The target is mitochondrial glutaredoxin-2.

Target sequence: MGNQSSSDPEQLSMSKEFVEATIRDNKVVVFSKTYCPYCKMAKQQLNKYKGKYKEEPLIIEIENRKDCEQIQAILGKITGGRTVPRVFINGKCIGGGSETKAAEDSGQLKVMLSDAGAI

Starting minibinder: NDRRLVRQLTAVERQIQAGPTVALVRRFEALMRRLAGPGWRSEVLDLYLAGRLHDLDDVRSAVAFHYHQFMEAYRRQ

This is the structural model for those sequences.
């Protein structure tokens, strides 16, 4: 009888499929923890477009998920950074909270969201 | 003076990035209360010191955020 654990290769594969499908299938995705100040910063920037979204950003809060560690490991592998937030627009990682704010400050966040069809 | 406290804050932030400990986080909070006011608080650091948060990367991230937020305001004065 096989038991799954947090280090189970099958669990990691399922978490990888979840992360990849989420990024692929949604125009704007934020992997986040509710208490993290950089996550709050990223959300604040995206919320400046409230009311303009054709597709609302998908926020995945990971701190209480059983596969939280696997998700962070997968994000580390695909983006070079395992910490939250990780922000994806049109399947492309734009970075974390600082990068999202910098994109907003430069006017590039609006361009990225528009090019993705999110606004 | 504020310059000396800011140098100490910078050093503590660097030490926390290398390895958070309860002692270093308490020192960071003490310096922030002297520099930003006695009412300054951080939810993440409070959770960590209370033993309710164990992910040290979350601690590093919160300290980095608070340090950079403070330094941005400090440089504008």
């Amino acid at each position: 009888m096989g038991n799954q654990s947090s280090s189970d290769p099958e669990q990691l594969s399922m978490s990888k499929e979840f992360v990849e499908a989420t990024i692929r299938d949604n125009k704007v995705v934020v992997f986040s923890k509710t208490y993290c100040p950089y996550c709050k910063m990223a959300k604040q920037q995206l919320n400046k477009y409230k009311g303009k979204y054709k597709e609302e950003p998908l926020i995945i809060e990971i701190e209480n998920r059983k596969d939280c560690e696997q998700i962070q490991a997968i994000l580390g592998k695909i983006t070079g950074g395992r910490t939250v937030p990780r922000v994806f627009i049109n399947g492309k990682c734009i970075g974390g909270g600082s990068e999202t704010k910098a994109a907003e400050d430069s006017g590039q966040l609006k361009v990225m969201l528009s090019d993705a069809g999110a606004i | 003076n504020d310059r000396r406290l800011v140098r100490q804050l910078t050093a503590v932030e660097r030490q926390i990035q290398a390895g958070p400990t309860v002692a270093l986080v308490r020192r960071f909070e003490a310096l922030m209360r002297r520099l930003a006011g006695p009412g300054w608080r951080s939810e993440v650091l409070d959770l960590y010191l209370a033993g309710r948060l164990h992910d040290l990367d979350d601690v590093r991230s919160a300290v980095a955020f608070h340090y950079h937020q403070f330094m941005e305001a400090y440089r504008r004065q």

All structures and binding outcomes here are computed predictions, with no affinity measurements behind them.

## Positions 55, 61 and 68

What happens on changing the binder's aspartate 55 to threonine, serine 61 to methionine and histidine 68 to methionine? The variant is a far poorer predicted binder than the starting design, our initial reference. Met61 settles against the target's Cys36 and Tyr38, but Met68 finds no steady partner. Neutral Thr55 loses the salt bridge to target Lys33, a plausible cost.

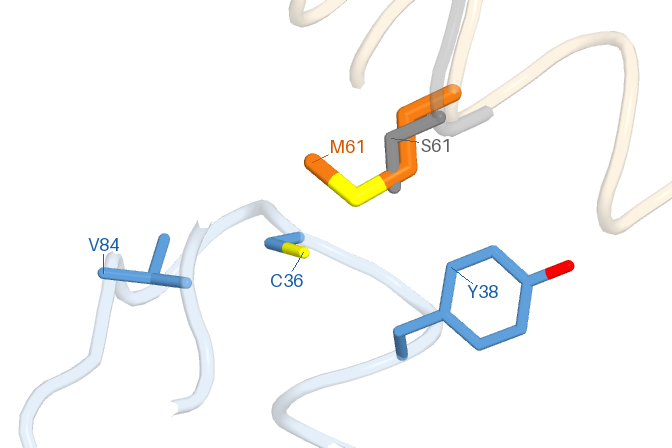
Serine 61 to methionine beside target Cys36, Tyr38 and Val84, with the old side chain gray, the new one orange and target residues blue. The close-ups each come from a single predicted structure, whose polar contacts are dashed; a bond that most other predictions lack is treated as absent in the text.

## Positions 44, 55 and 57

How about valine 44 to isoleucine, aspartate 55 to tryptophan and aspartate 57 to valine? Together they are expected to hurt badly, and no reliable bound arrangement emerges. The original residues meet the target's Tyr35, Lys33 and Thr83, respectively. Removing negative charge near Lys33 is again a suspect.

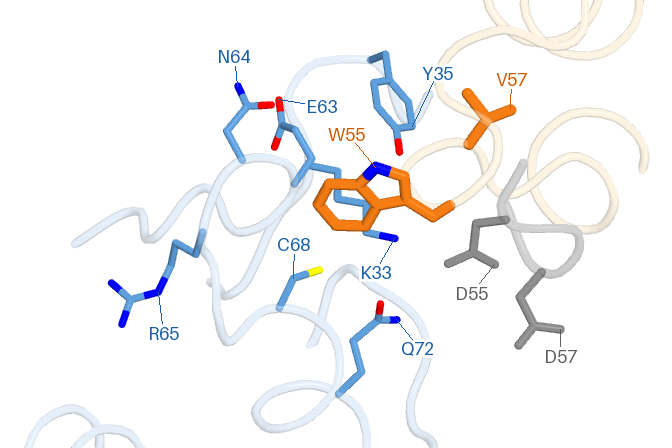
Aspartate 55 to tryptophan and aspartate 57 to valine, overlaid on the reference pose, with target Lys33, Tyr35 and nearby residues.

## Position 58

Does changing aspartate 58 to glutamine matter? It is predicted to diminish binding sharply. On helix 4, Asp58 forms a salt bridge with the target's Lys33 and a hydrogen bond with its Tyr35. Glutamine still touches Lys33 but makes neither bond, suggesting that polarity alone cannot replace the carboxylate.

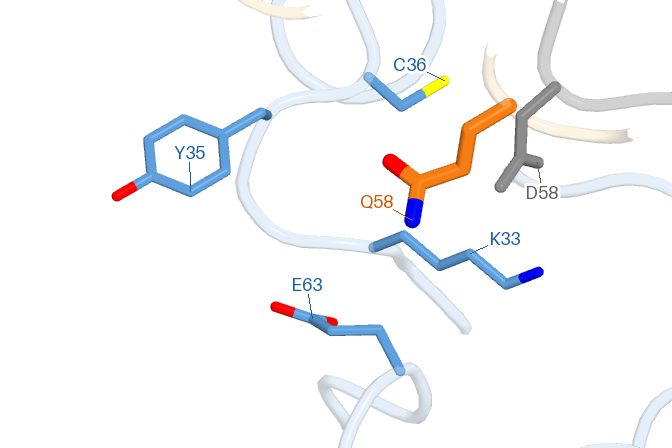
Aspartate 58 to glutamine among target Lys33, Tyr35, Cys36 and Glu63.

## Positions 35, 60 and 68

What follows from switching the binder's leucine 35 to tyrosine, arginine 60 to glutamine and histidine 68 to phenylalanine? The result is a much poorer predicted binder that cannot be placed with confidence. Of the original three, only His68 even grazes the target, at Tyr38, so contacts don't explain the drop.

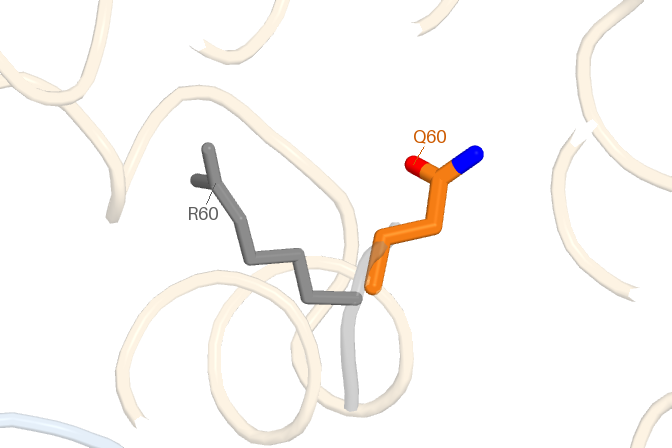
Arginine 60 to glutamine, with no target residue close enough to draw.

## Position 65

And phenylalanine 65 to tyrosine? This is predicted to boost binding, and the variant becomes the reference. Both rings lie against the target's Pro37, Tyr38 and Met41, a largely hydrophobic patch. Tyrosine adds a hydroxyl, but no new contact accounts for the gain.

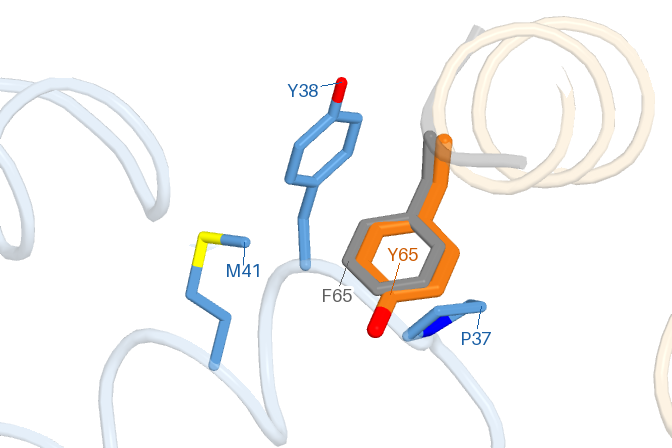
Phenylalanine 65 to tyrosine against target Pro37, Tyr38 and Met41.

## Positions 43, 58 and 65

What comes of glutamate 43 to valine, aspartate 58 to tryptophan and tyrosine 65 to methionine? The trio is expected to hurt greatly and leaves the binder's placement uncertain. It removes the acidic partners of target Lys40 and Lys33 along with the ring at 65, and any of these losses could contribute.

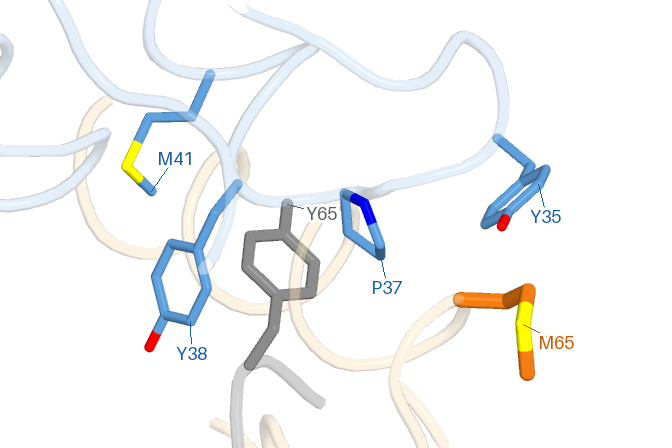
Tyrosine 65 to methionine, overlaid on the reference pose, with target Tyr35, Pro37, Tyr38 and Met41.

## Position 64

How does alanine 64 to valine fare? Predicted binding is about the same, so alanine stays. Valine rests against target Tyr38, which alanine only brushes, and binder Leu47 gains contact with target Tyr35. The extra packing brings no evident benefit.

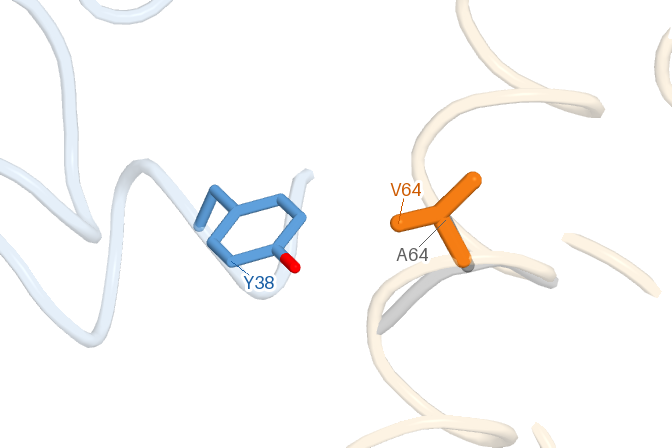
Alanine 64 to valine next to target Tyr38.

## Positions 4, 13 and 65

What about arginine 4 to glutamate, glutamate 13 to tyrosine and tyrosine 65 to phenylalanine? This is a better predicted binder, and all three substitutions carry forward. Phe65 covers the same patch as Tyr65, while positions 4 and 13, on helix 1, have no steady target contact before or after. Since tyrosine at 65 outperformed phenylalanine earlier, the helix 1 pair may be helping indirectly.

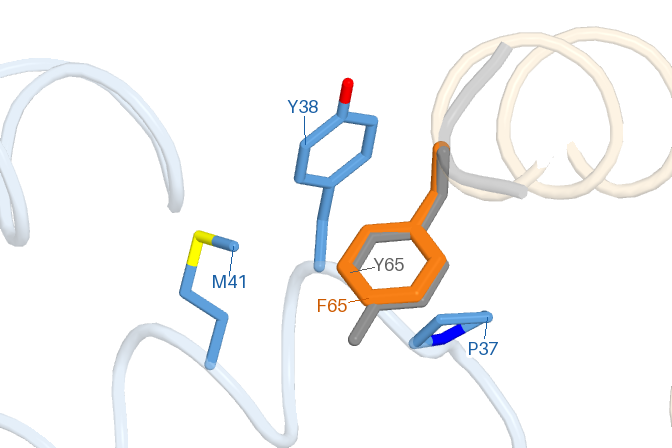
Tyrosine 65 to phenylalanine against target Pro37, Tyr38 and Met41.

## Positions 44, 47 and 64

Where do valine 44 to glycine, leucine 47 to arginine and alanine 64 to arginine lead? They are predicted to diminish binding severely, and the binder shifts. Arg47 leans on target Tyr35, but Gly44 nearly loses that ring, and Arg64 only skims target Tyr38. Glycine may also loosen helix 3.

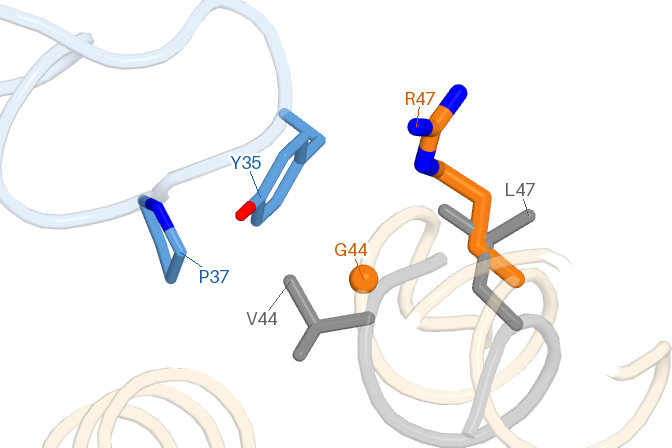
Valine 44 to glycine and leucine 47 to arginine near target Tyr35 and Pro37.

## Positions 6, 44 and 68

What is the effect of valine 6 to histidine, valine 44 to alanine and histidine 68 to phenylalanine? Little change in binding is expected, and the reference stands. Ala44 still reaches target Tyr35, so a methyl group seems sufficient there. Neither His6 nor Phe68 engages the target steadily.

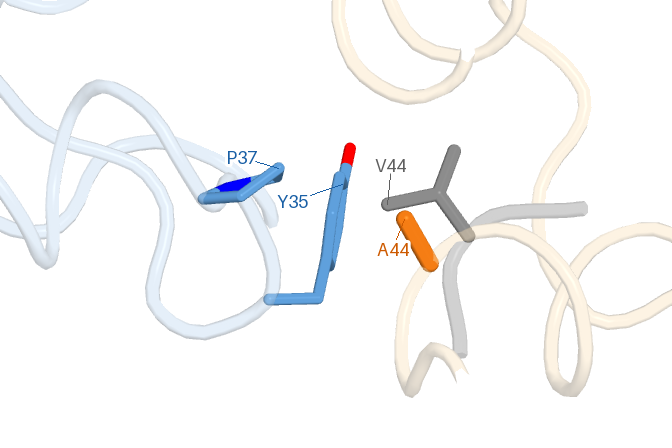
Valine 44 to alanine near target Tyr35 and Pro37.

## Position 65 again

What does phenylalanine 65 to methionine do alone? It makes a far poorer predicted binder. Methionine touches the same target residues, Pro37, Tyr38 and Met41, so the difference probably lies in shape: a flexible chain may cover this patch less well than a flat, rigid ring.

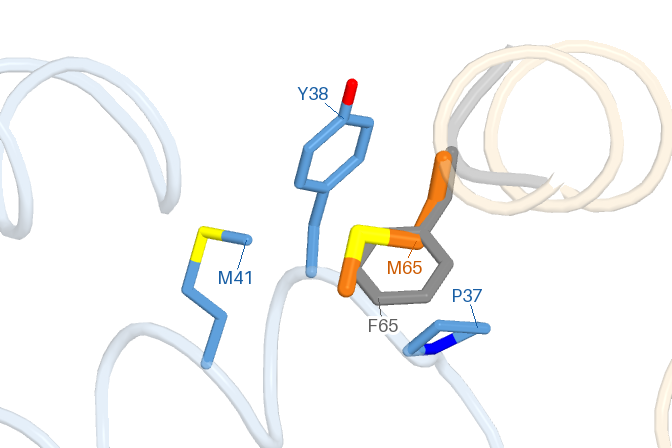
Phenylalanine 65 to methionine against target Pro37, Tyr38 and Met41.

## Positions 53, 62 and 65

How do leucine 53 to alanine, alanine 62 to leucine and phenylalanine 65 to tryptophan combine? They are expected to hurt substantially, yielding no dependable model of the complex. Ala62 and Phe65 both sit against target Pro37, so enlarging both may crowd it. Shortening Leu53 may also reduce packing around target Tyr35.

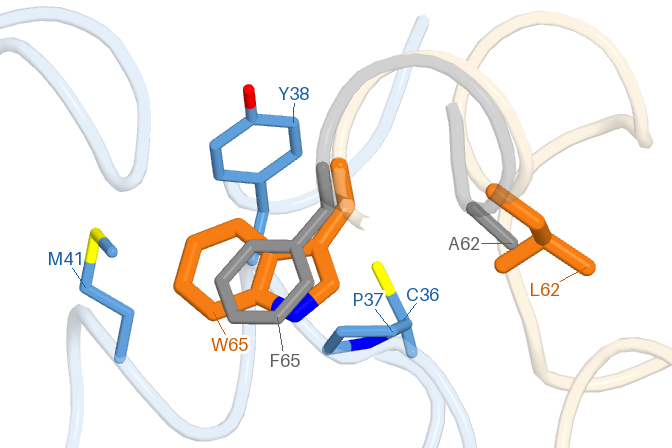
Phenylalanine 65 to tryptophan and alanine 62 to leucine, overlaid on the reference pose, with target Cys36, Pro37, Tyr38 and Met41.

## Positions 53, 54 and 66

What if we change leucine 53 to valine, histidine 54 to lysine and histidine 66 to tyrosine? Predicted binding holds roughly level, and none is kept. In the loop, Val53 maintains contact with target Tyr35, while Lys54 has no steady partner. Tyr66 meets target Pro37 more fully than histidine does.

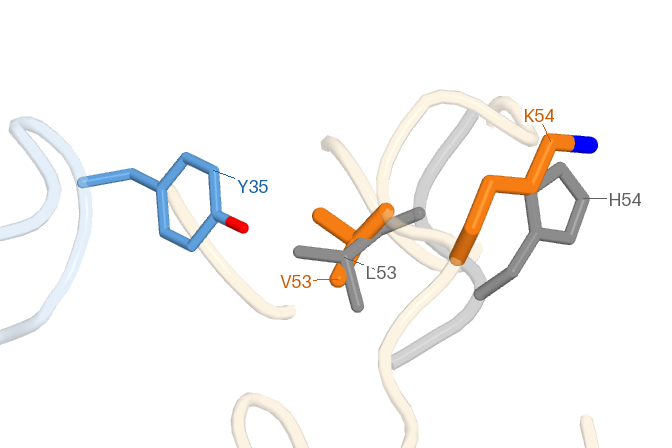
Leucine 53 to valine and histidine 54 to lysine near target Tyr35.

## Positions 45, 59 and 66

And leucine 45 to isoleucine, valine 59 to isoleucine and histidine 66 to tyrosine? This is a comparable predicted binder, so the reference remains. Positions 45 and 59 make no lasting target contact, and Tyr66 again rests on target Pro37 without apparent advantage.

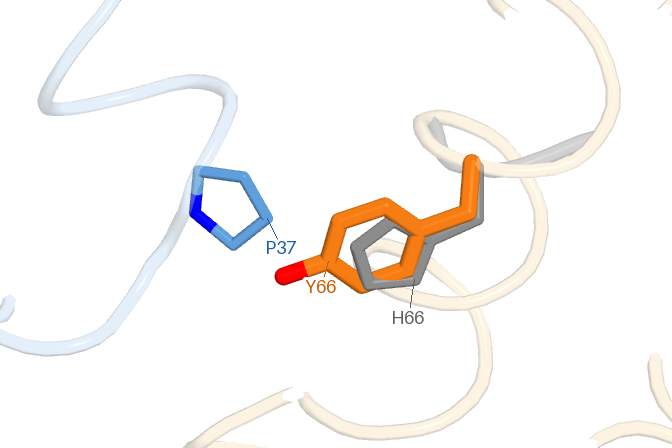
Histidine 66 to tyrosine beside target Pro37.

## Positions 11, 44 and 53

What results from alanine 11 to glutamate, valine 44 to alanine and leucine 53 to valine? The set is expected to help and becomes the reference. Both smaller side chains still touch target Tyr35, while Glu11 has no steady target contact. Binder His66 gains packing against target Pro37, and binder Asp57 leaves target Thr83. The earlier Ala44 variant shows both shifts without improving, so contacts leave the gain unexplained.

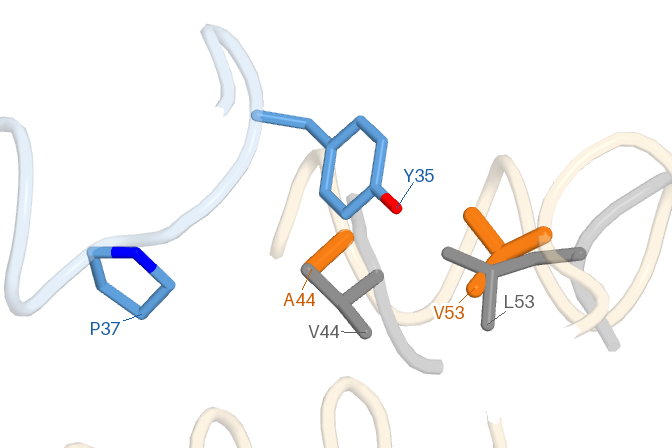
Valine 44 to alanine and leucine 53 to valine near target Tyr35 and Pro37.

## Positions 43, 58 and 65 again

How about glutamate 43 to aspartate, aspartate 58 to phenylalanine and phenylalanine 65 to tyrosine? A much poorer predicted binder results, with no trustworthy placement. Losing Asp58's bonds to target Lys33 and Tyr35 is a likely cause, and the shorter Asp43 may struggle to reach target Lys40.

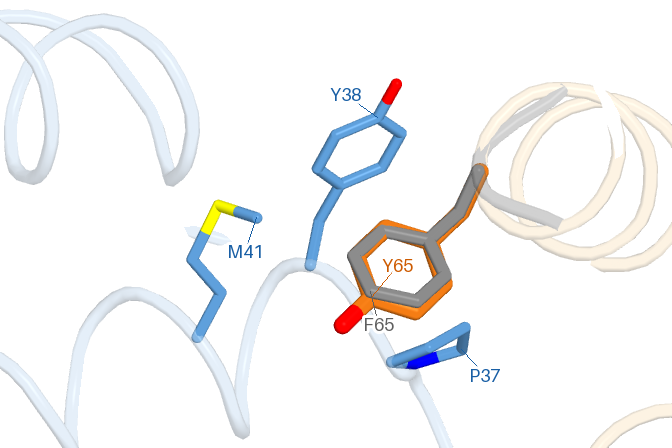
Phenylalanine 65 to tyrosine, overlaid on the reference pose, with target Pro37, Tyr38 and Met41.

## Positions 43, 55 and 64

What do glutamate 43 to glutamine, aspartate 55 to threonine and alanine 64 to valine bring? They are predicted to diminish binding steeply, leaving the complex poorly defined. Val64 alone made little difference earlier, which points toward the loss of the charges that pair with target Lys40 and Lys33.

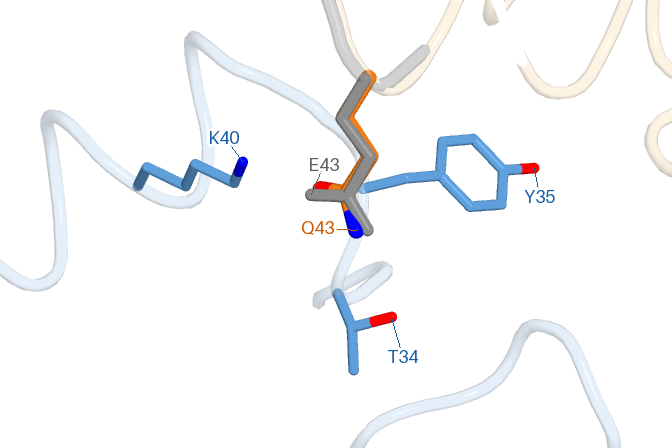
Glutamate 43 to glutamine, overlaid on the reference pose, with target Thr34, Tyr35 and Lys40.

## Position 53

Does valine 53 to isoleucine make a difference? Binding is predicted to be essentially unchanged, and valine stays. Both branched side chains lie against target Tyr35, which appears to tolerate an extra carbon here.

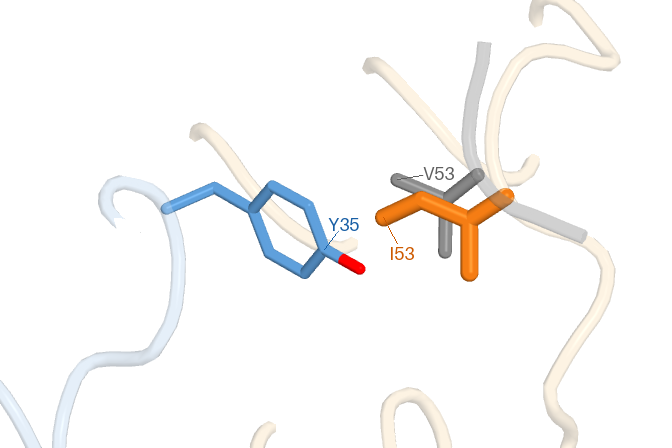
Valine 53 to isoleucine beside target Tyr35.

## What the target wants

The best design overall is: NDRELVRQLTEVYRQIQAGPTVALVRRFEALMRRLAGPGWRSEALDLYLAGRVHDLDDVRSAVAFHYHQFMEAYRRQ

It is a far better predicted binder than the start, differing by Glu4, Glu11, Tyr13, Ala44 and Val53.

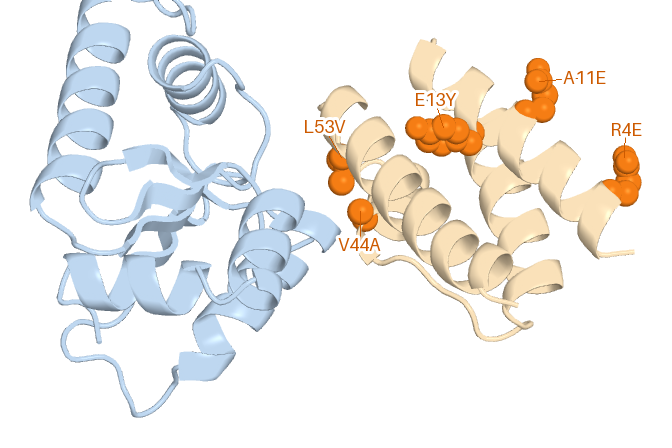
The final complex, with the target pale blue, the binder pale orange and side chains that differ from the start as orange spheres.

The predictions favor acidic side chains facing the target's lysines: binder Asp55 and Asp58 for Lys33, and binder Glu43 for Lys40. The evidence is clearest for Asp58, which also hydrogen bonds to target Tyr35. Around that tyrosine, they favor modest hydrophobic groups such as binder Ala44, Leu47 and Val53. Position 65 does best with phenylalanine or tyrosine over the target's Pro37, Tyr38 and Met41, with binder Ala62 and His66 also meeting the proline.

The predictions argue against removing Asp58's charge or putting methionine at 65. Neutralizing 43 or 55, placing glycine at 44 and enlarging 62 and 65 together also look risky, though these changes appear only alongside other substitutions.